# Editing a minibinder against ribonuclease P protein component 2

A glutamate sat among the leucines of one target helix, bringing a negative charge to a largely oily surface. The target was ribonuclease P protein component 2, and the site ran from that helix across neighboring strands and loops.

Target sequence: MMDKIKTLPSSYREKKRYIIFKIISDEPVSFEELVKAVWRSSINLLGILGVAKTNLRVFPELYDAKKKIFVVRCLPKDVELIRLSVALITEINKKSVCIYSLGVAGTLKSVKTKYYL

Starting binder, 70 residues: DDDEEKLVKISKKYVKLSKIVNAFAKKHGASDKQIVKMHKKVRDYAIENPDEEDDEEEVIEILQEVIKNQ

The two are predicted to dock like this:
Amino acid sequence: MMDKIKTLPSSYREKKRYIIFKIISDEPVSFEELVKAVWRSSINLLGILGVAKTNLRVFPELYDAKKKIFVVRCLPKDVELIRLSVALITEINKKSVCIYSLGVAGTLKSVKTKYYL
Amino acid sequence: DDDEEKLVKISKKYVKLSKIVNAFAKKHGASDKQIVKMHKKVRDYAIENPDEEDDEEEVIEILQEVIKNQ
């Protein structure tokens, strides 16, 4: 009993959600430009404190400029607000873009298997 | 807060309608510029109509207009 309480099973670890997005644009978008736009839009929608509570992360190693996909992590409760904040991005460095969600997964393994084959 | 629930509805609505846009764009060979314009219009529609449930025909009309104006 006491050992189980001190050694938390994986179901008690902080749950995370990974949102996979597709970028449509007729001009290239660098990862640096993308990350700045995602953070700026999220802060505009949720405020600085709101974004901090989401545990937002954008993964540089999963940015695929050829497939035009990228991955964002947040807490399960915040998936829809983060999805919307990203969808509201219509322009990056004066380039017209649209960004929409391809799906949501509970692990990076699932993301890589489904979208990065 | 009260506005958060509305934003969640808009998000879910746009995710649903994005699938319609993407299928339509693929079927009609839409250019990237057309796809961006389609998504922008459908996102605006979702913001204005978060509670509409039976609106696929209205969305298709929006998308057809984008194709015609090119």
């Amino acid at each position: 009993m006491m050992d189980k309480i001190k050694t938390l099973p994986s179901s008690y670890r902080e749950k995370k959600r990974y949102i996979i997005f597709k970028i449509i644009s007729d001009e290239p978008v660098s990862f640096e430009e993308l990350v700045k736009a995602v953070w700026r839009s999220s802060i505009n929608l949720l405020g600085i404190l709101g974004v901090a509570k989401t545990n937002l992360r954008v993964f540089p190693e999963l940015y695929d400029a050829k497939k035009k996909i990228f991955v964002v992590r947040c807490l399960p409760k915040d998936v829809e607000l983060i999805r919307l904040s990203v969808a509201l991005i219509t322009e990056i460095n004066k380039k017209s873009v649209c960004i929409y969600s391809l799906g949501v997964a509970g692990t990076l393994k699932s993301v890589k298997t489904k979208y990065y084959l | 807060d009260d506005d958060e629930e509305k934003l969640v509805k808009i998000s879910k609505k746009y995710v649903k309608l994005s699938k319609i846009v993407n299928a339509f764009a693929k079927k009609h060979g839409a250019s990237d510029k057309q796809i961006v314009k389609m998504h922008k219009k459908v996102r605006d529609y979702a913001i204005e109509n978060p509670d509409e449930e039976d609106d696929e025909e209205e969305v298709i009309e929006i998308l057809q207009e984008v194709i015609k104006n090119q």

The binder's first helix lay along the target's Glu80, Leu81, Arg83, Leu84 and Ala87, while its second met Ile24, Leu88, Val97, Cys98 and Tyr100. A script chose the edits, and each trial was compared with the best design so far, called the parent sequence. Every structure and outcome here was computed, and none rests on measured affinity.

Trial 1. I47N was predicted to bind far worse. Ile47, on the binder's second helix, had only grazed the target's Leu88, yet with asparagine there the model could not place the binder reliably. So light a contact hardly explains the loss, though isoleucine may have supported the binder's own fold.

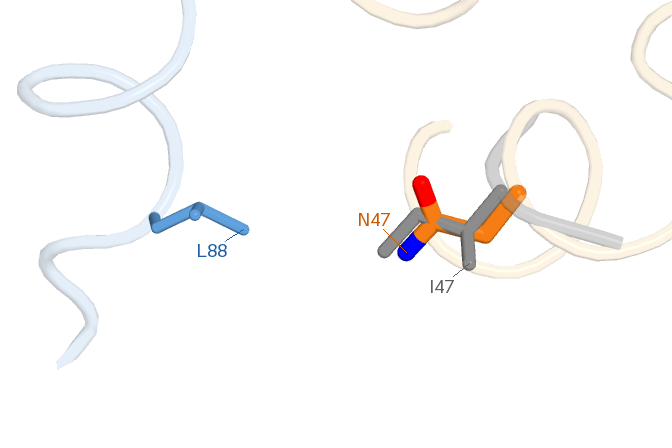
I47N laid onto the parent's pose near the target's Leu88, with the old side chain gray, the new one orange and target residues blue. The close-ups each come from a single predicted structure, whose polar contacts are dashed; the text counts only contacts that most of the models share.

Trial 2. S11Y came out far behind in the prediction. The binder's Ser11, on the first helix, had nestled against the target's Glu80 and hydrogen-bonded to both its side chain and its backbone. The tyrosine variant had no dependable pose, perhaps because a bulky ring could not put its hydroxyl in the same place.

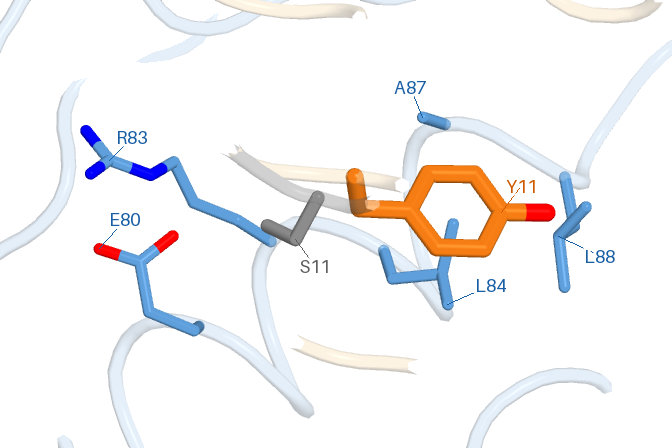
S11Y laid onto the parent's pose, with the target's Glu80, Arg83, Leu84, Ala87 and Leu88.

Trial 3. D32N was predicted to improve binding. On the binder's second helix, asparagine rested against the target's Ile24 as aspartate had, and the binder's Arg43 gained contact with the target's Ala87. Shedding a negative charge near the target's Asp26 may have helped. The edit entered the parent sequence.

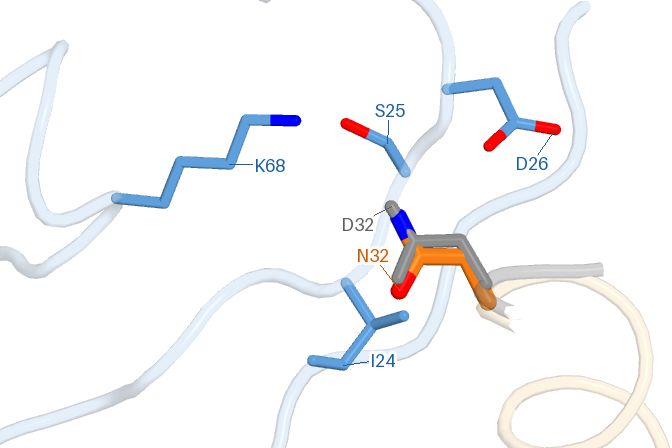
D32N with the target's Ile24, Ser25, Asp26 and Lys68.

Trial 4. H39Q was predicted to destabilize the complex severely. The binder's His39, on the second helix, had lain against the target's Cys98 and Tyr100. Glutamine reached only Cys98, and the binder's Arg43 stopped packing against Ala87. A flat ring probably suited the aromatic Tyr100 better than a flexible amide did.

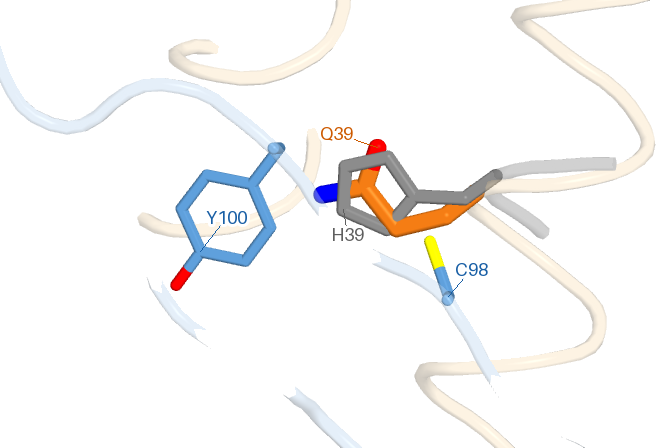
H39Q beside the target's Cys98 and Tyr100.

Trial 5. K12R and N22F together came out far behind in the prediction. Both first-helix positions kept their target partners, Glu80 for residue 12 and Tyr100 for residue 22. The binder's Lys40 gained contact with the target's Thr90, while its Arg43 lost packing with Ala87. These small shifts neither explained the drop nor showed which edit caused it.

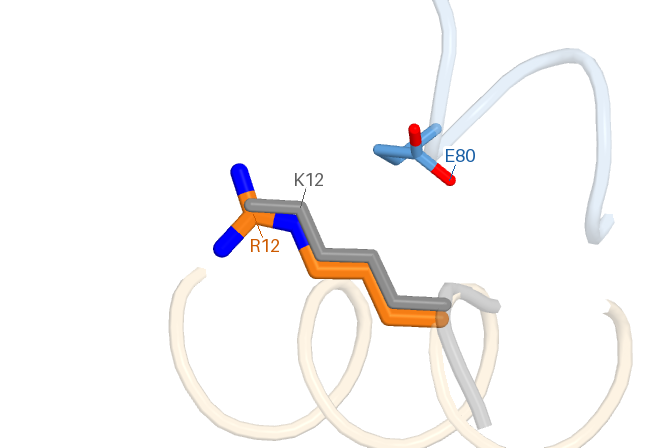
K12R beside the target's Glu80.

Trial 6. Y14V was predicted to bind worse. Tyr14, on the binder's first helix, had covered the target's Ala87, whereas valine merely brushed Ala87 and Leu84. The packing between the binder's Arg43 and Ala87 also disappeared. Alanine's tiny side chain leaves room above it, which valine was probably too short to fill.

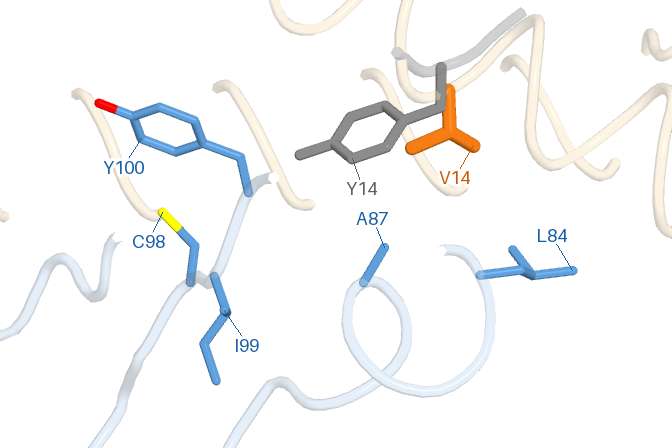
Y14V with the target's Leu84, Ala87, Cys98, Ile99 and Tyr100.

Trial 7. K12R alone left predicted binding about the same. Arginine lay against the target's Glu80 as lysine had, offering a similarly long, positive side chain. This suggested that the loss in trial 5 came from N22F, alone or through the pairing. The parent sequence kept Lys12.

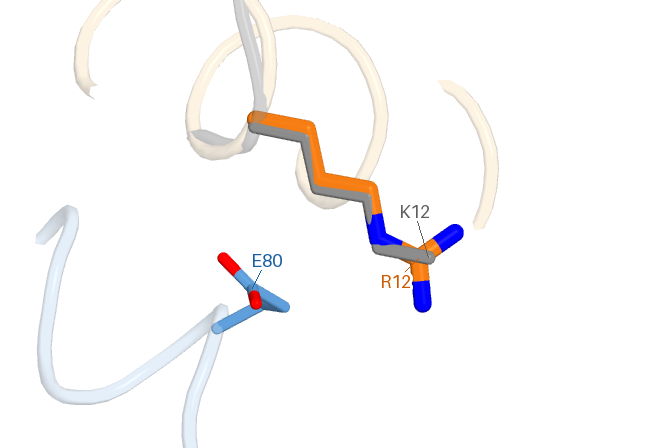
K12R next to the target's Glu80.

Trial 8. K12T with Y14L was predicted to impair binding greatly. Threonine hardly reached the target's Glu80, and leucine only skimmed Leu84 and Ala87. The binder's Ile10 lost Leu84, and its Arg43 lost both packing and a backbone hydrogen bond with Ala87, although its Lys33 picked up the target's Asp26. Both edits thinned the first helix's contacts, so their shares of the loss could not be separated.

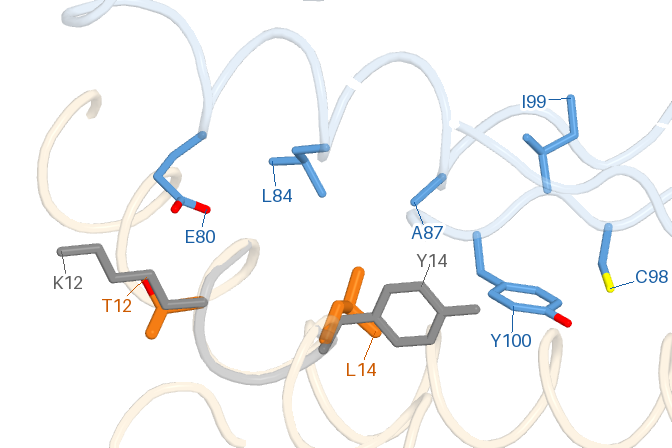
Y14L and K12T with the target's Glu80, Leu84, Ala87, Cys98, Ile99 and Tyr100.

Trial 9. S11A was predicted to bind far worse, and no trustworthy pose emerged. Alanine is essentially serine without the hydroxyl that had bonded to the target's Glu80. Since tyrosine had also fared badly, the binder seemed to need both small size and a hydrogen-bonding group here.

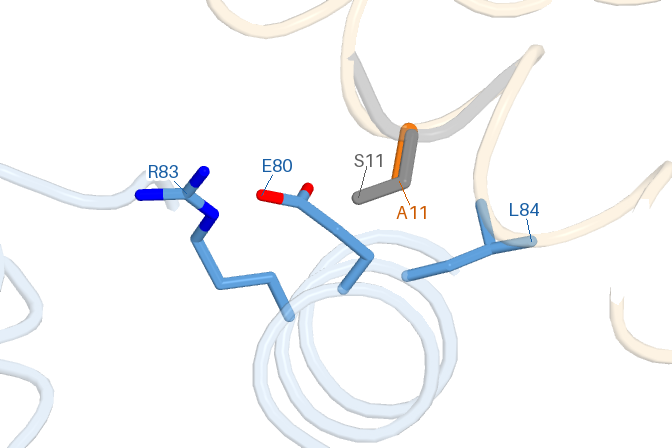
S11A laid onto the parent's pose, with the target's Glu80, Arg83 and Leu84.

Trial 10. L7R came out behind in the prediction. Leu7, on the binder's first helix, had sat among the target's Leu45, Leu81 and Leu84. Arginine kept those contacts and added a hydrogen bond to the Leu45 backbone, but that bond probably did not repay the cost of putting a charge among leucines.

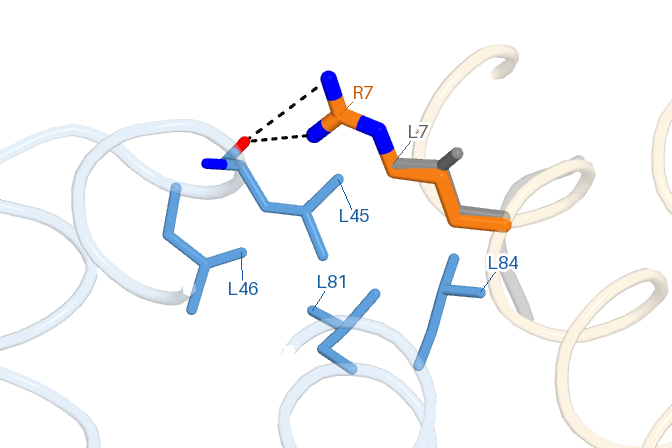
L7R among the target's Leu45, Leu46, Leu81 and Leu84.

Trial 11. Y14H was predicted to destabilize the complex. Histidine made only glancing contact with the target's Ala87, the binder's Val36 lost Val97, and its Arg43 again lost packing with Ala87. Like valine and leucine, this smaller ring seemed to lack tyrosine's reach.

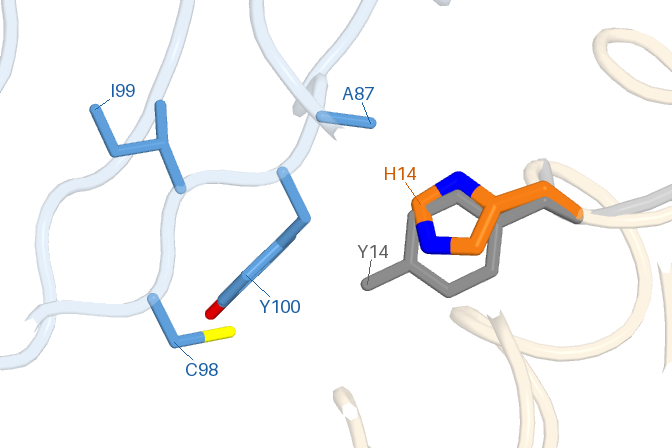
Y14H with the target's Ala87, Cys98, Ile99 and Tyr100.

Trial 12. With K12L, the binder was predicted to bind far worse. Lysine had rested against the target's Glu80, but the leucine variant could not be positioned with confidence. Given that arginine was tolerated and the threonine variant fell behind, a long, positive side chain probably mattered beside this acidic residue.

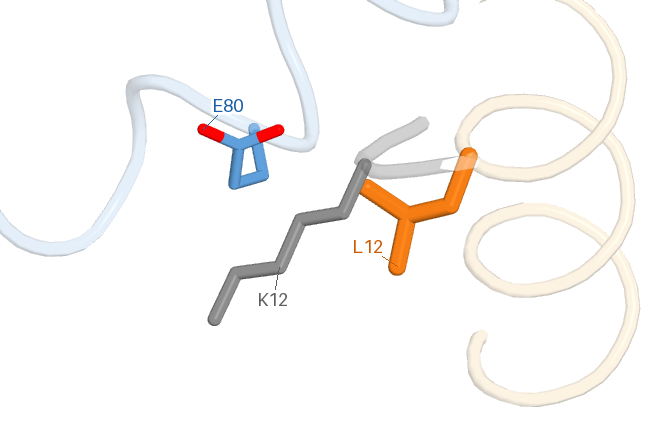
K12L beside the target's Glu80.

Trial 13. N32G was predicted to impair binding sharply. The binder's Asn32 had leaned on the target's Ile24, while glycine made only faint contact with Ile24 and Asp26. Removing the side chain took away packing surface and may also have loosened the second helix.

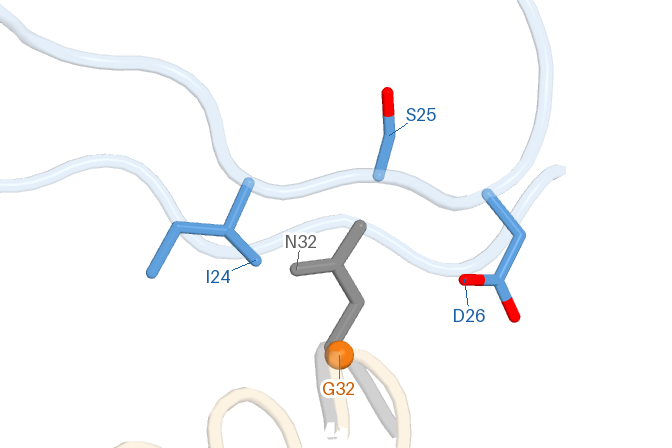
N32G with the target's Ile24, Ser25 and Asp26.

Trial 14. R43L came out ahead in the prediction. Arg43, on the binder's second helix, had touched the target's Ala87 and Leu88 and hydrogen-bonded to the Ala87 backbone. Leucine kept only Leu88. Elsewhere, the binder's Asn32 gained a hydrogen bond to the backbone of the target's Ser25, and its Lys40 packed against Thr90 and bonded to that backbone too. A nonpolar partner for Leu88 may have let the helix settle better. The edit joined D32N in the parent sequence.

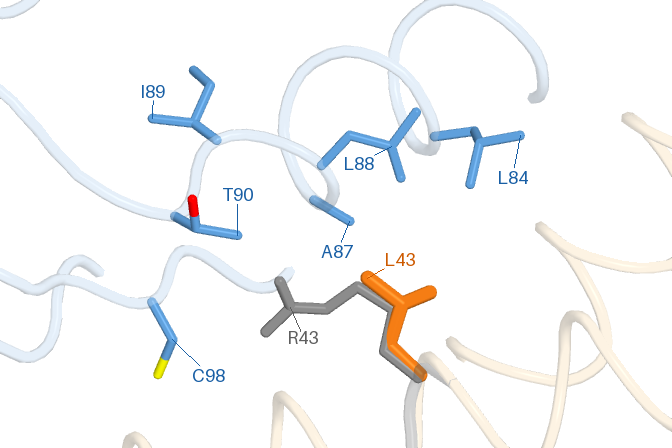
R43L with the target's Leu84, Ala87, Leu88, Ile89, Thr90 and Cys98.

Trial 15. N32Y was predicted to bind worse. Tyrosine lay against the target's Ile24 and Asp26 but gave up the hydrogen bond to the Ser25 backbone. Taken with the aspartate and glycine results, this suggested that a compact, neutral, polar side chain best suited this spot.

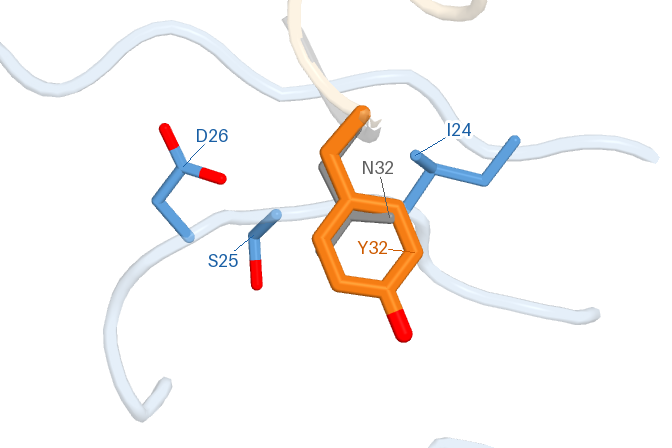
N32Y with the target's Ile24, Ser25 and Asp26.

Trial 16. V15D and K40H together were predicted to stabilize the complex. On the first helix, aspartate kept valine's contact with the target's Arg83 and put an opposite charge beside it. On the second, histidine still touched Thr90 but traded lysine's hydrogen bonds to the Thr90 backbone and Ser96 for a bond to the Val97 backbone. The binder's Val36 gained Ser96 and lost Cys98. Neither edit was tried alone, so the credit belonged to the pair, and both were kept.

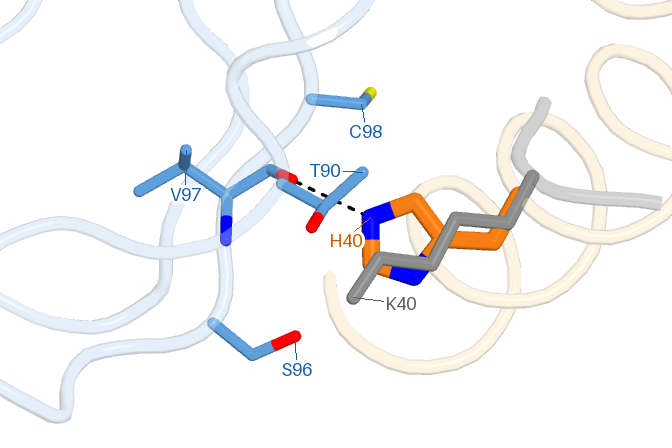
K40H with the target's Thr90, Ser96, Val97 and Cys98.

The best design overall carried V15D, D32N, K40H and R43L. It was predicted to bind far better than the starting binder, with a confidently modelled interface.

Final binder: DDDEEKLVKISKKYDKLSKIVNAFAKKHGASNKQIVKMHHKVLDYAIENPDEEDDEEEVIEILQEVIKNQ

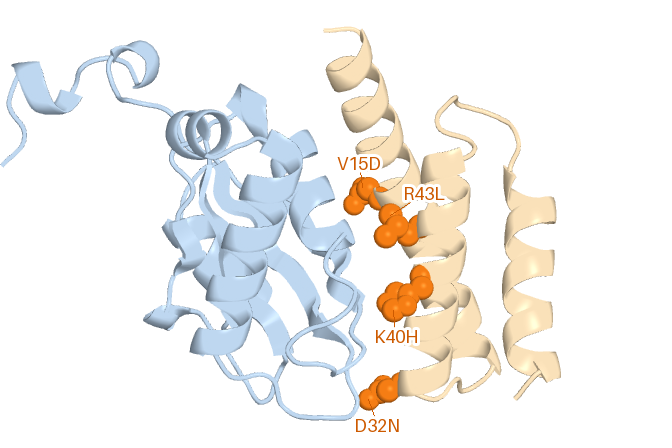
The whole final complex, with the target pale blue, the binder pale orange and side chains that differ from the start as orange spheres.

On the binder's first helix, the predictions favored a small hydroxyl at position 11 and a long, positive side chain at 12, both facing the target's Glu80. They also favored leucine at 7, among the target's leucines, and a large aromatic at 14, over Ala87.

On the second helix, they favored a compact, neutral amide at 32 beside the target's Ile24 and Ser25, histidine at 39 against Cys98 and Tyr100, and nonpolar side chains at 43 and 47 near Leu88. Asp15 beside the target's Arg83 and His40 beside Thr90 and Val97 were supported only as a pair.

The predictions argued against arginine at 7 or 43, shrinking Tyr14, removing the charge at 12, and either enlarging Ser11 or taking away its hydroxyl. They also disfavored glycine or a bulky ring at 32 and, less directly, phenylalanine at 22. On the oily parts of this target, matching side-chain character appeared to count for more than an extra hydrogen bond.